# Reading a minibinder interface with MepH

The target is MepH, a murein DD-endopeptidase from Enterobacteriaceae that cleaves peptide cross-links in the cell wall.

Target sequence: MAIHRLEQQLGKPYVWGGTRPDQGFDCSGLVFYAYNKILEAKLPRTANEMYHYRRATIVANNDLRRGDLLFFHIHSREIADHMGVYLGDGQFIESPRTGETIRVSRLAEPFWQDHFLGARRILTEETIL

Starting binder, 72 residues: MTNAEIVREVLREAMEGMDEEDKKRTARDLVFEIMYHVDVDLEEALERFAEVFGDDEDLDLDDLREEVERLQ

Computed backbone of the complex, before any changes:
């Protein structure tokens, strides 16, 4: 359900601050849109707030599942400033940057490996409406 | 309203209920996001941030700059 909503956004533009299909999405805005309609408690708005969200379960790299949130630290030592959603098979969906569109990227690419901060699982029986 | 104006209002509303410490943390997080996603340096990211939040009395842009520099 949530991942289907994400996949429907492929090809839509990155828009800073965006949270709607008719507007476009930033990285966390895409997740905010797809997940908040099915979660009991509303997600926080930024990637770093989602990374530290108390209702999220920490996920080890060898335990990634479809729907897990992936977080990256590109310009900081420890602040999540980018994110995407794991699709399985080493792939994740993201709204990457201004001038680009929502796309599927591979976690094994050196850029994503070099900046990977961690993963969080938010979709559980305890968090879903 | 334009899409940019709508986005500005959504971000402003999201921060309006926060206490000063939460605002400062969220502002810091947003500046890092701007730097990557818009592909700009810190000074331009602060200018873009200020277009939305420059009139917020709880946010000091000089303090924000210092915090972001410390965490880079």
């Amino acid at each position: 359900m949530a991942i289907h909503r994400l996949e429907q956004q492929l090809g839509k533009p990155y828009v800073w601050g965006g949270t709607r299909p008719d507007q476009g999405f930033d990285c966390s805005g895409l997740v905010f849109y797809a997940y908040n309609k099915i979660l009991e408690a509303k997600l926080p708005r930024t990637a770093n707030e989602m990374y530290h969200y108390r209702r999220a379960t920490i996920v080890a790299n060898n335990d990634l599942r479809r729907g897990d949130l992936l977080f990256f630290h590109i310009h900081s030592r420890e602040i999540a400033d980018h994110m995407g959603v794991y699709l399985g098979d080493g792939q994740f969906i993201e709204s990457p940057r201004t001038g680009e569109t929502i796309r599927v990227s591979r976690l094994a690419e050196p850029f994503w490996q070099d900046h990977f901060l961690g993963a969080r699982r938010i979709l559980t029986e305890e968090t879903i409406l | 309203m334009t899409n940019a104006e709508i986005v500005r209002e959504v971000l402003r509303e999201a921060m309006e209920g926060m206490d000063e410490e939460d605002k400062k943390r969220t502002a810091r997080d947003l500046v890092f996001e701007i730097m990557y996603h818009v592909d700009v340096d810190l000074e331009e990211a602060l200018e873009r941030f200020a277009e939305v939040f420059g009139d917020d009395e709880d946010l000091d842009l000089d303090d924000l700059r210092e915090e972001v520099e410390r965490l880079q």

The site consists mostly of target loops, including aromatic Y14 and W16, the stretch from I74 to I79, and R97 and T98. Target helices add N48 and E49, and a strand adds D81 and H82.

All structures and binding effects here come from computer prediction, not from experiments. Each variant mutates the binder and is compared with the template, the best design up to that point.

## 1. F32→Y

What does a hydroxyl on this helix 2 ring do?

Prediction: Computed binding goes down. F32 rests against target H75, S76 and I79, and the pocket may not accommodate an added polar group. The variant has no reliable pose, so this explanation is tentative.

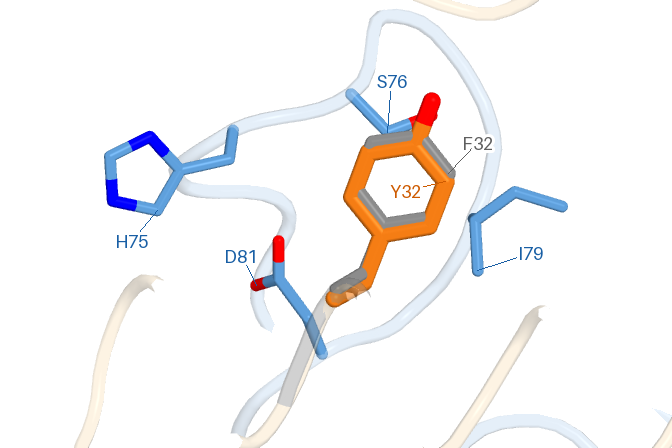
F32→Y near target H75, S76, I79 and D81, with the old side chain gray, the new one orange and target residues blue. Only one of the repeated predictions is pictured each time, with dashes for its possible hydrogen bonds; the description keeps to bonds found in a majority of the models.

## 2. M18→Y

How does tyrosine fare in the loop after helix 1?

Prediction: The variant is expected to be a stronger binder and becomes the template. Methionine only grazes target E49, whereas tyrosine packs against it and forms a hydrogen bond, a plausible source of the gain. Binder V7 also picks up contact with target W16.

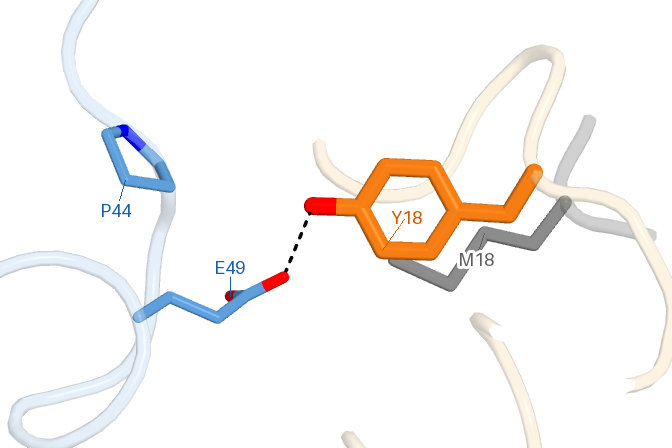
M18→Y beside target P44 and E49.

## 3. I6→V

Does a smaller side chain matter at this helix 1 position?

Prediction: Computed binding is essentially unchanged, and the template keeps I6. Both residues merely brush target Q23, so the missing carbon probably contributes little.

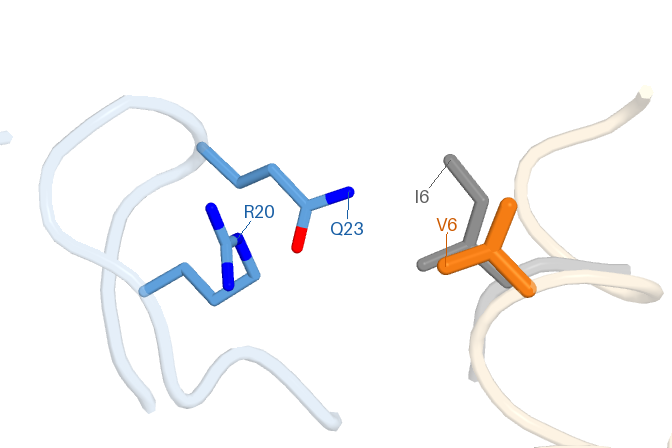
I6→V near target R20 and Q23.

## 4. A14→T and F32→L

What follows from threonine in helix 1 and leucine in helix 2?

Prediction: The modelled interface deteriorates. T14 lies against target R45 as alanine does. L32 keeps target H75 and I79 but misses S76, and binder D29 loses its hydrogen bond to target N48. Leucine may fill the pocket less well than a flat ring, though either mutation could be responsible.

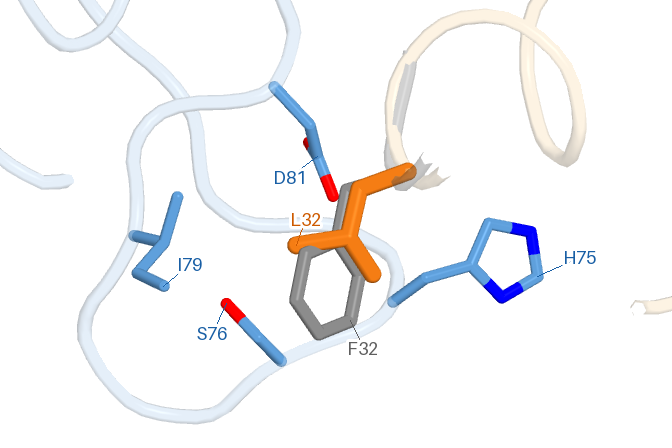
F32→L among target H75, S76, I79 and D81.

## 5. E33→M and D39→S

What happens when two acidic side chains become neutral?

Prediction: Predicted affinity decreases. In helix 2, M33 removes a negative charge near target D26 and packs against target T46 and D81, but gives up glutamate's hydrogen bond to the target A47 backbone. In the following loop, S39 loses the salt bridge to target R97. Either loss could matter.

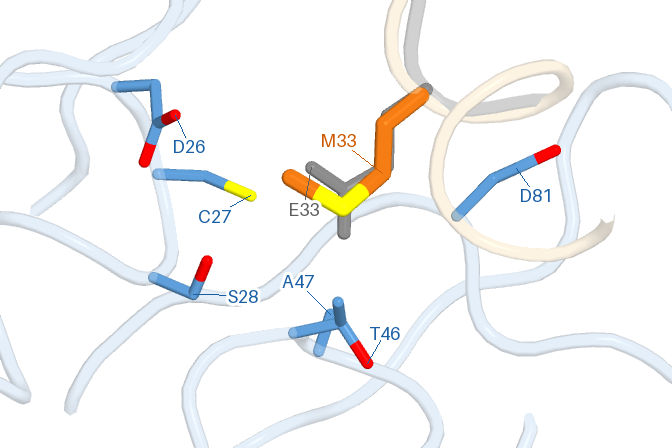
E33→M with target D26, T46, A47 and D81.

## 6. D29→H and Q72→T

How do histidine in helix 2 and threonine at the C-terminus fare together?

Prediction: The variant is predicted to bind far worse, with no dependable pose. In the template, D29 hydrogen-bonds to target T46 and N48, while Q72 bonds to target R77 through its backbone. Threonine retains that backbone, making the bulky histidine the likelier, but unproven, cause.

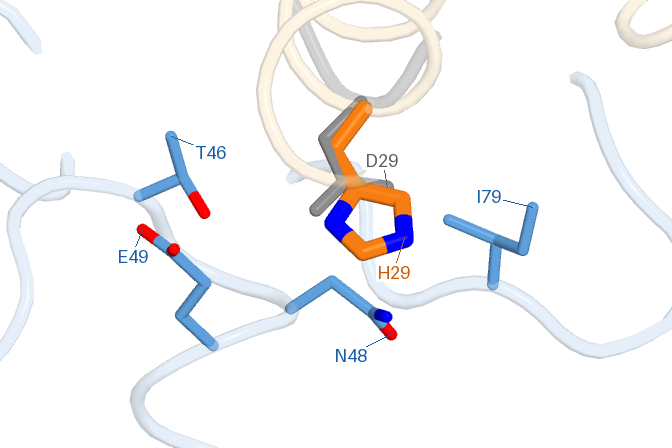
D29→H near target T46, N48, E49 and I79.

## 7. E33→K and V52→F

What comes of reversing the charge at 33 and enlarging a helix 3 residue?

Prediction: Computed binding goes down. K33 makes a salt bridge with target D26, but approaches positively charged target R45 and loses the A47 backbone bond. F52 packs against target W16, as valine does. The new salt bridge is not enough to carry the pair.

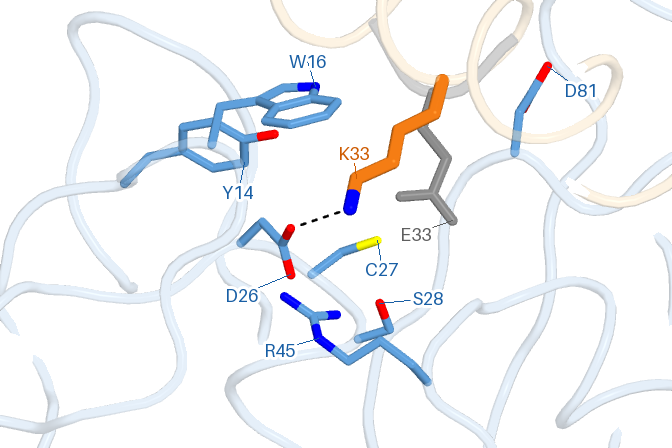
E33→K with target D26, R45 and D81.

## 8. V10→T and E33→R

What about threonine in helix 1 with arginine at 33?

Prediction: Predicted affinity decreases sharply, and the binder cannot be placed with confidence. V10 only skims target G17, T19 and R45, whereas E33 bonds to the target backbone. Arginine's bulk and charge may suit that spot poorly, but the two effects are not separated.

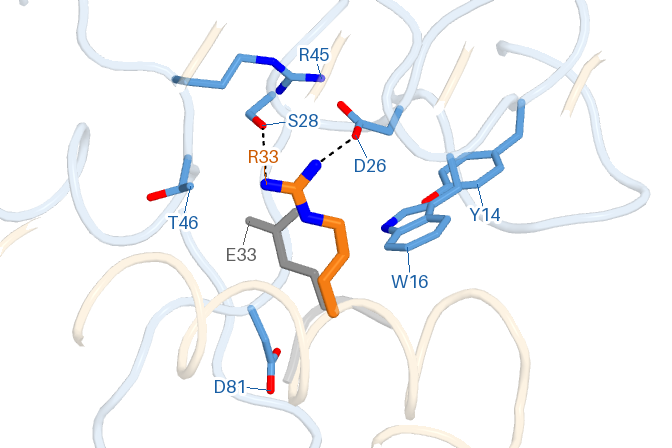
E33→R near target D26, R45, T46 and D81.

## 9. E33→H

How does histidine alone compare with glutamate?

Prediction: This variant is expected to be a weaker binder. H33 touches target D26 but loses the A47 backbone bond and the D81 contact. Binder H37 gains packing against target H82 and R97 while losing its bond to the target D81 backbone. Glutamate's fit seems to outweigh having a like charge nearby.

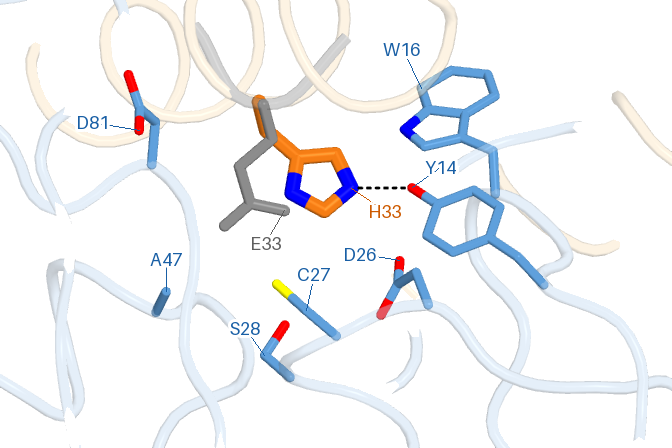
E33→H with target D26, A47 and D81.

## 10. Y36→E and D39→H

What is the effect of glutamate late in helix 2 and histidine in the next loop?

Prediction: Computed binding drops steeply, and no trustworthy pose emerges. Y36 nestles among target I74, H75, H82, R97 and F111, and D39 pairs with R97. Removing both a well-packed ring and a salt bridge plausibly explains the drop.

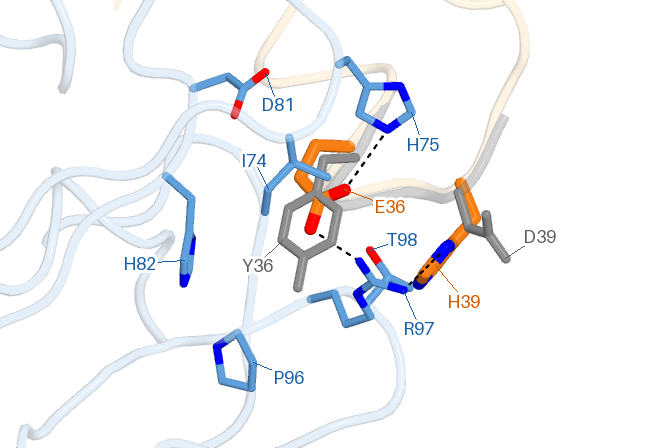
Y36→E and D39→H near target I74, H75, H82 and R97.

## 11. E33→M and H37→I

How do two hydrophobic replacements in helix 2 fare?

Prediction: The variant is predicted to bind much worse, and its placement is uncertain. H37 hydrogen-bonds to target Y14 and H82 and packs against C27. Isoleucine cannot make side-chain hydrogen bonds, nor can M33 replace glutamate's bond to target A47. The larger fall than in variant 5, which also has M33, points toward H37 without isolating it.

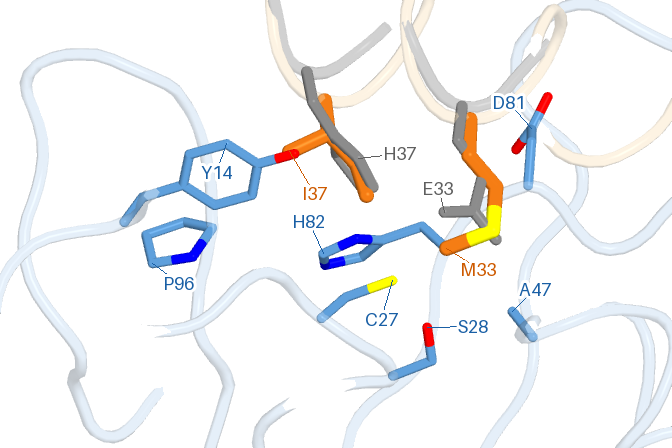
H37→I and E33→M, laid onto the template's pose, near target Y14, C27, A47, D81 and H82.

## 12. V10→Q and D29→A

What results from glutamine in helix 1 and alanine in helix 2?

Prediction: The modelled interface improves, and both mutations enter the template. Q10 reaches target Q23 with a hydrogen bond that valine cannot make. A29 still touches target N48 but loses the bonds to T46 and N48. Binder E33 also loses its A47 bond, and V7 its contact with target W16. Glutamine may outweigh these losses, though it is not tested alone.

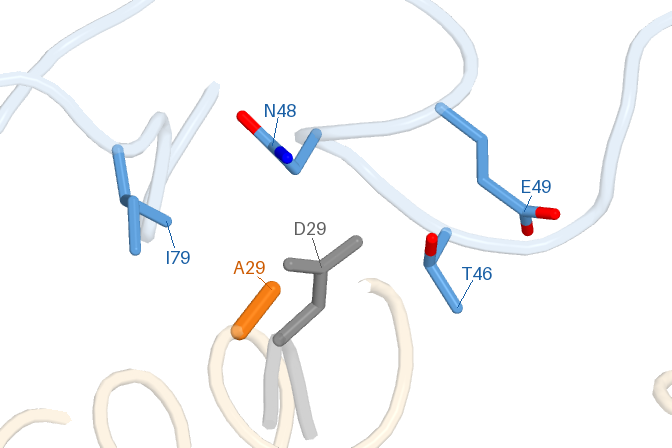
D29→A beside target T46 and N48.

## 13. Y18→H and L71→I

Do a smaller loop ring and a branching change in helix 4 matter?

Prediction: Predicted affinity decreases. H18 preserves the packing and hydrogen bond with target E49. I71 still meets target I79, but binder positions 71 and 72 both lose their backbone bonds to target R77. Branching close to the backbone may disturb this end of the binder, although H18 could also contribute.

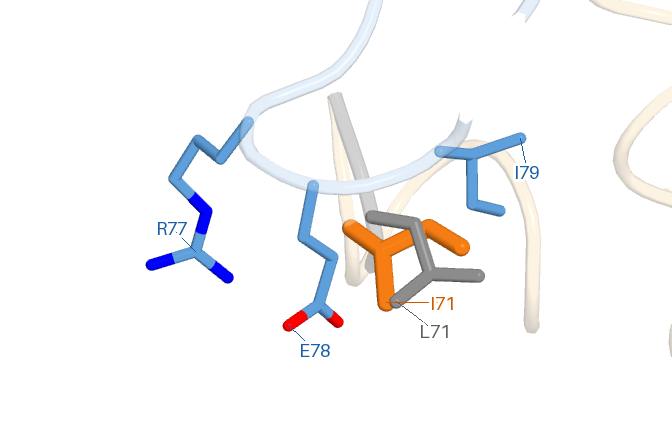
L71→I near target R77, E78 and I79.

## 14. Q72→Y

What does an aromatic last residue do?

Prediction: Computed binding goes down. Tyrosine packs against target H75, but the backbone hydrogen bond to target R77 disappears. Accommodating the large ring may pull the terminus out of position.

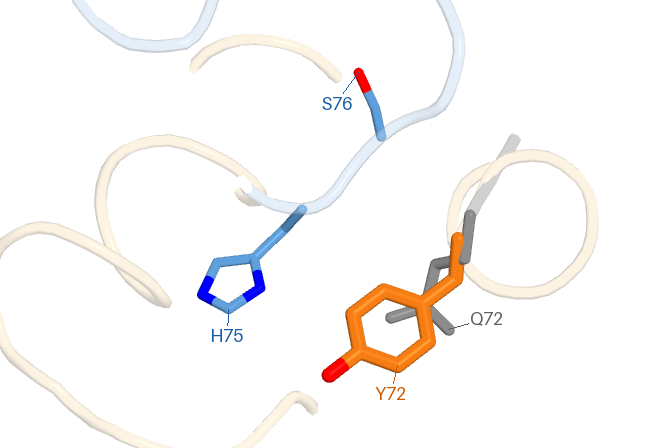
Q72→Y beside target H75 and S76.

## 15. Y36→M and L71→E

How do methionine in helix 2 and glutamate in helix 4 perform?

Prediction: The variant is expected to be a much weaker binder, even though E33 regains its bond to target A47. M36 keeps target I74, H75 and H82 but loses F111 and R97, including the backbone bond. E71 keeps leucine's contacts while placing a charge against hydrophobic target I79. Both changes may be costly.

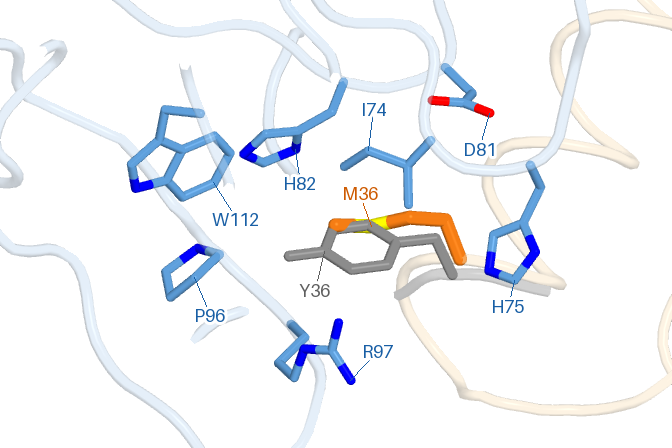
Y36→M among target I74, H75, H82 and R97.

## 16. A29→D and V38→A

What happens when aspartate returns to 29 and position 38 shrinks?

Prediction: Predicted affinity increases, and this becomes the template. D29 restores the hydrogen bond to target N48, and binder E33 again bonds to the target A47 backbone, though binder F32 loses contact with target D81. Both residues at 38 scarcely reach target T98. The recovered bonds are the clearest explanation, but A38 may help too.

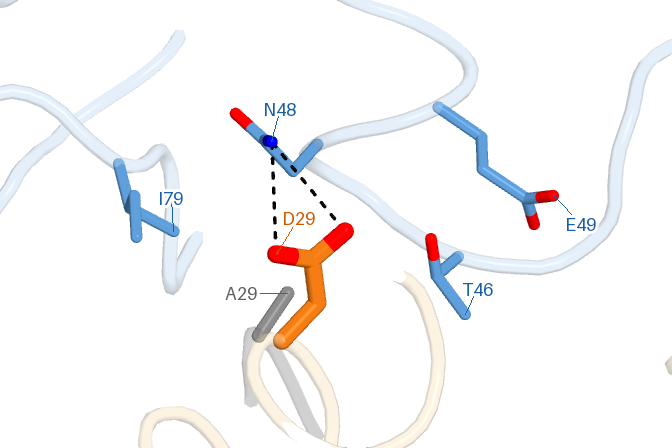
A29→D beside target T46 and N48.

## 17. F32→W and Y36→E

What follows when one helix 2 ring grows and another becomes an acid?

Prediction: The variant is predicted to bind worse. W32 keeps phenylalanine's contacts and adds a hydrogen bond to target D81. E36 bonds to target H75 but loses H82, R97 and F111, and sits near negatively charged D81. Helix 1 contacts also rearrange, and binder Y18 loses its bond to target E49. Glutamate looks the likelier liability; tryptophan is not tested alone.

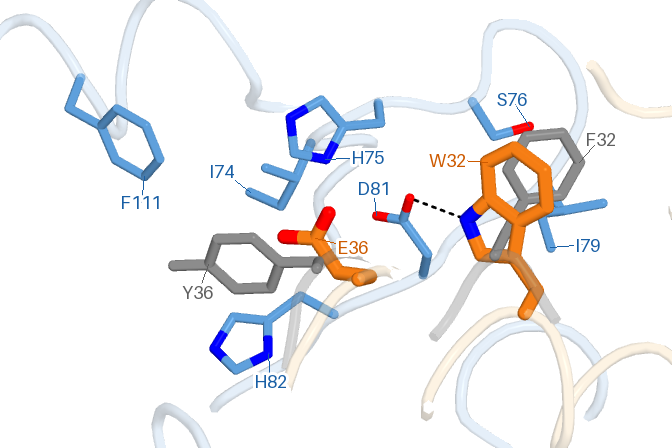
Y36→E and F32→W among target I74, H75, I79, D81, H82 and F111.

## 18. Q72→T

What does threonine at the terminus do by itself?

Prediction: Computed binding stays about level, so Q72 remains. In this template, either residue only brushes target H75, S76 and R77. This supports suspecting H29 in variant 6, although the template differs.

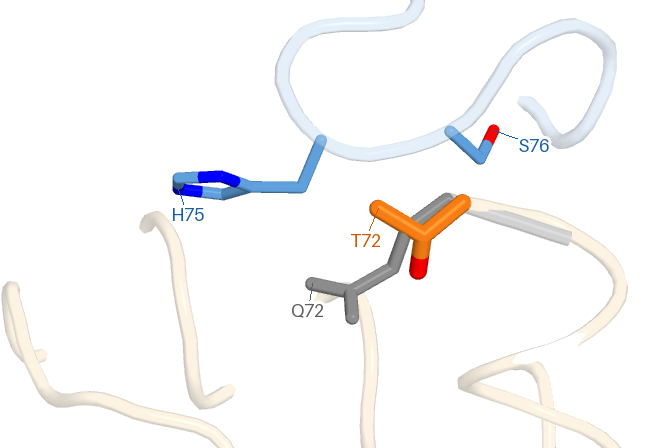
Q72→T beside target H75 and S76.

## 19. I34→F

How does an aromatic residue in helix 2 meet target W16?

Prediction: The modelled interface deteriorates severely. F34 still packs against W16, but binder L11 loses that contact, V7 loses target Q23, and Q10 loses its bond to the target G17 backbone. New contacts, including a bond from binder D29 to target T46, do not compensate. The larger ring probably displaces helix 1.

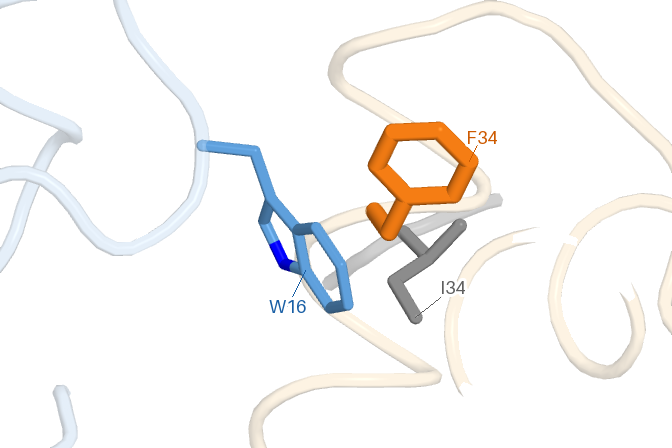
I34→F against target W16.

## The best design

Variant 16 is the best overall, carrying V10→Q, M18→Y and V38→A. It is predicted to bind far better than the starting design, with a confidently modelled interface.

Final sequence: MTNAEIVREQLREAMEGYDEEDKKRTARDLVFEIMYHADVDLEEALERFAEVFGDDEDLDLDDLREEVERLQ

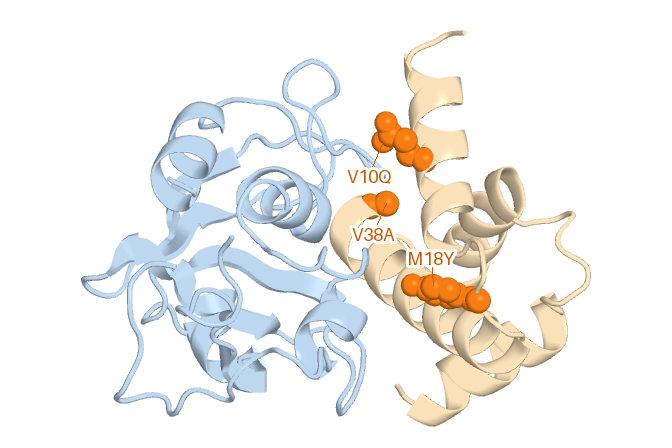
The final complex, with the target pale blue, the binder pale orange and side chains that differ from the start as orange spheres.

## What MepH wants from a binder

The predictions favor an interface centered on binder helix 2. F32 supplies a nonpolar ring against target H75, S76 and I79, and Y36 fills the space among target I74, H82, R97 and F111. H37 hydrogen-bonds to target Y14, H82 and T98. Acids suit positions 29, 33 and 39, which meet target N48, the A47 backbone and R97. Evidence for 29, 36, 37 and 39 comes only from paired mutations.

Around this center, the models favor aliphatic L11, I34 and V52 against target W16, and L71 against target I79 with its backbone bonded to R77. Longer polar side chains suit the edges: Y18 reaches target E49, and Q10 reaches target G17, T19 and Q23. Positions 6 and 72 tolerate modest changes.

The predictions argue against aromatic bulk at 34 or 72, a hydroxyl on the ring at 32, and giving up the ring at 36. They also discourage replacing E33 merely because target D26 is close, since every variant that does so is predicted to bind worse.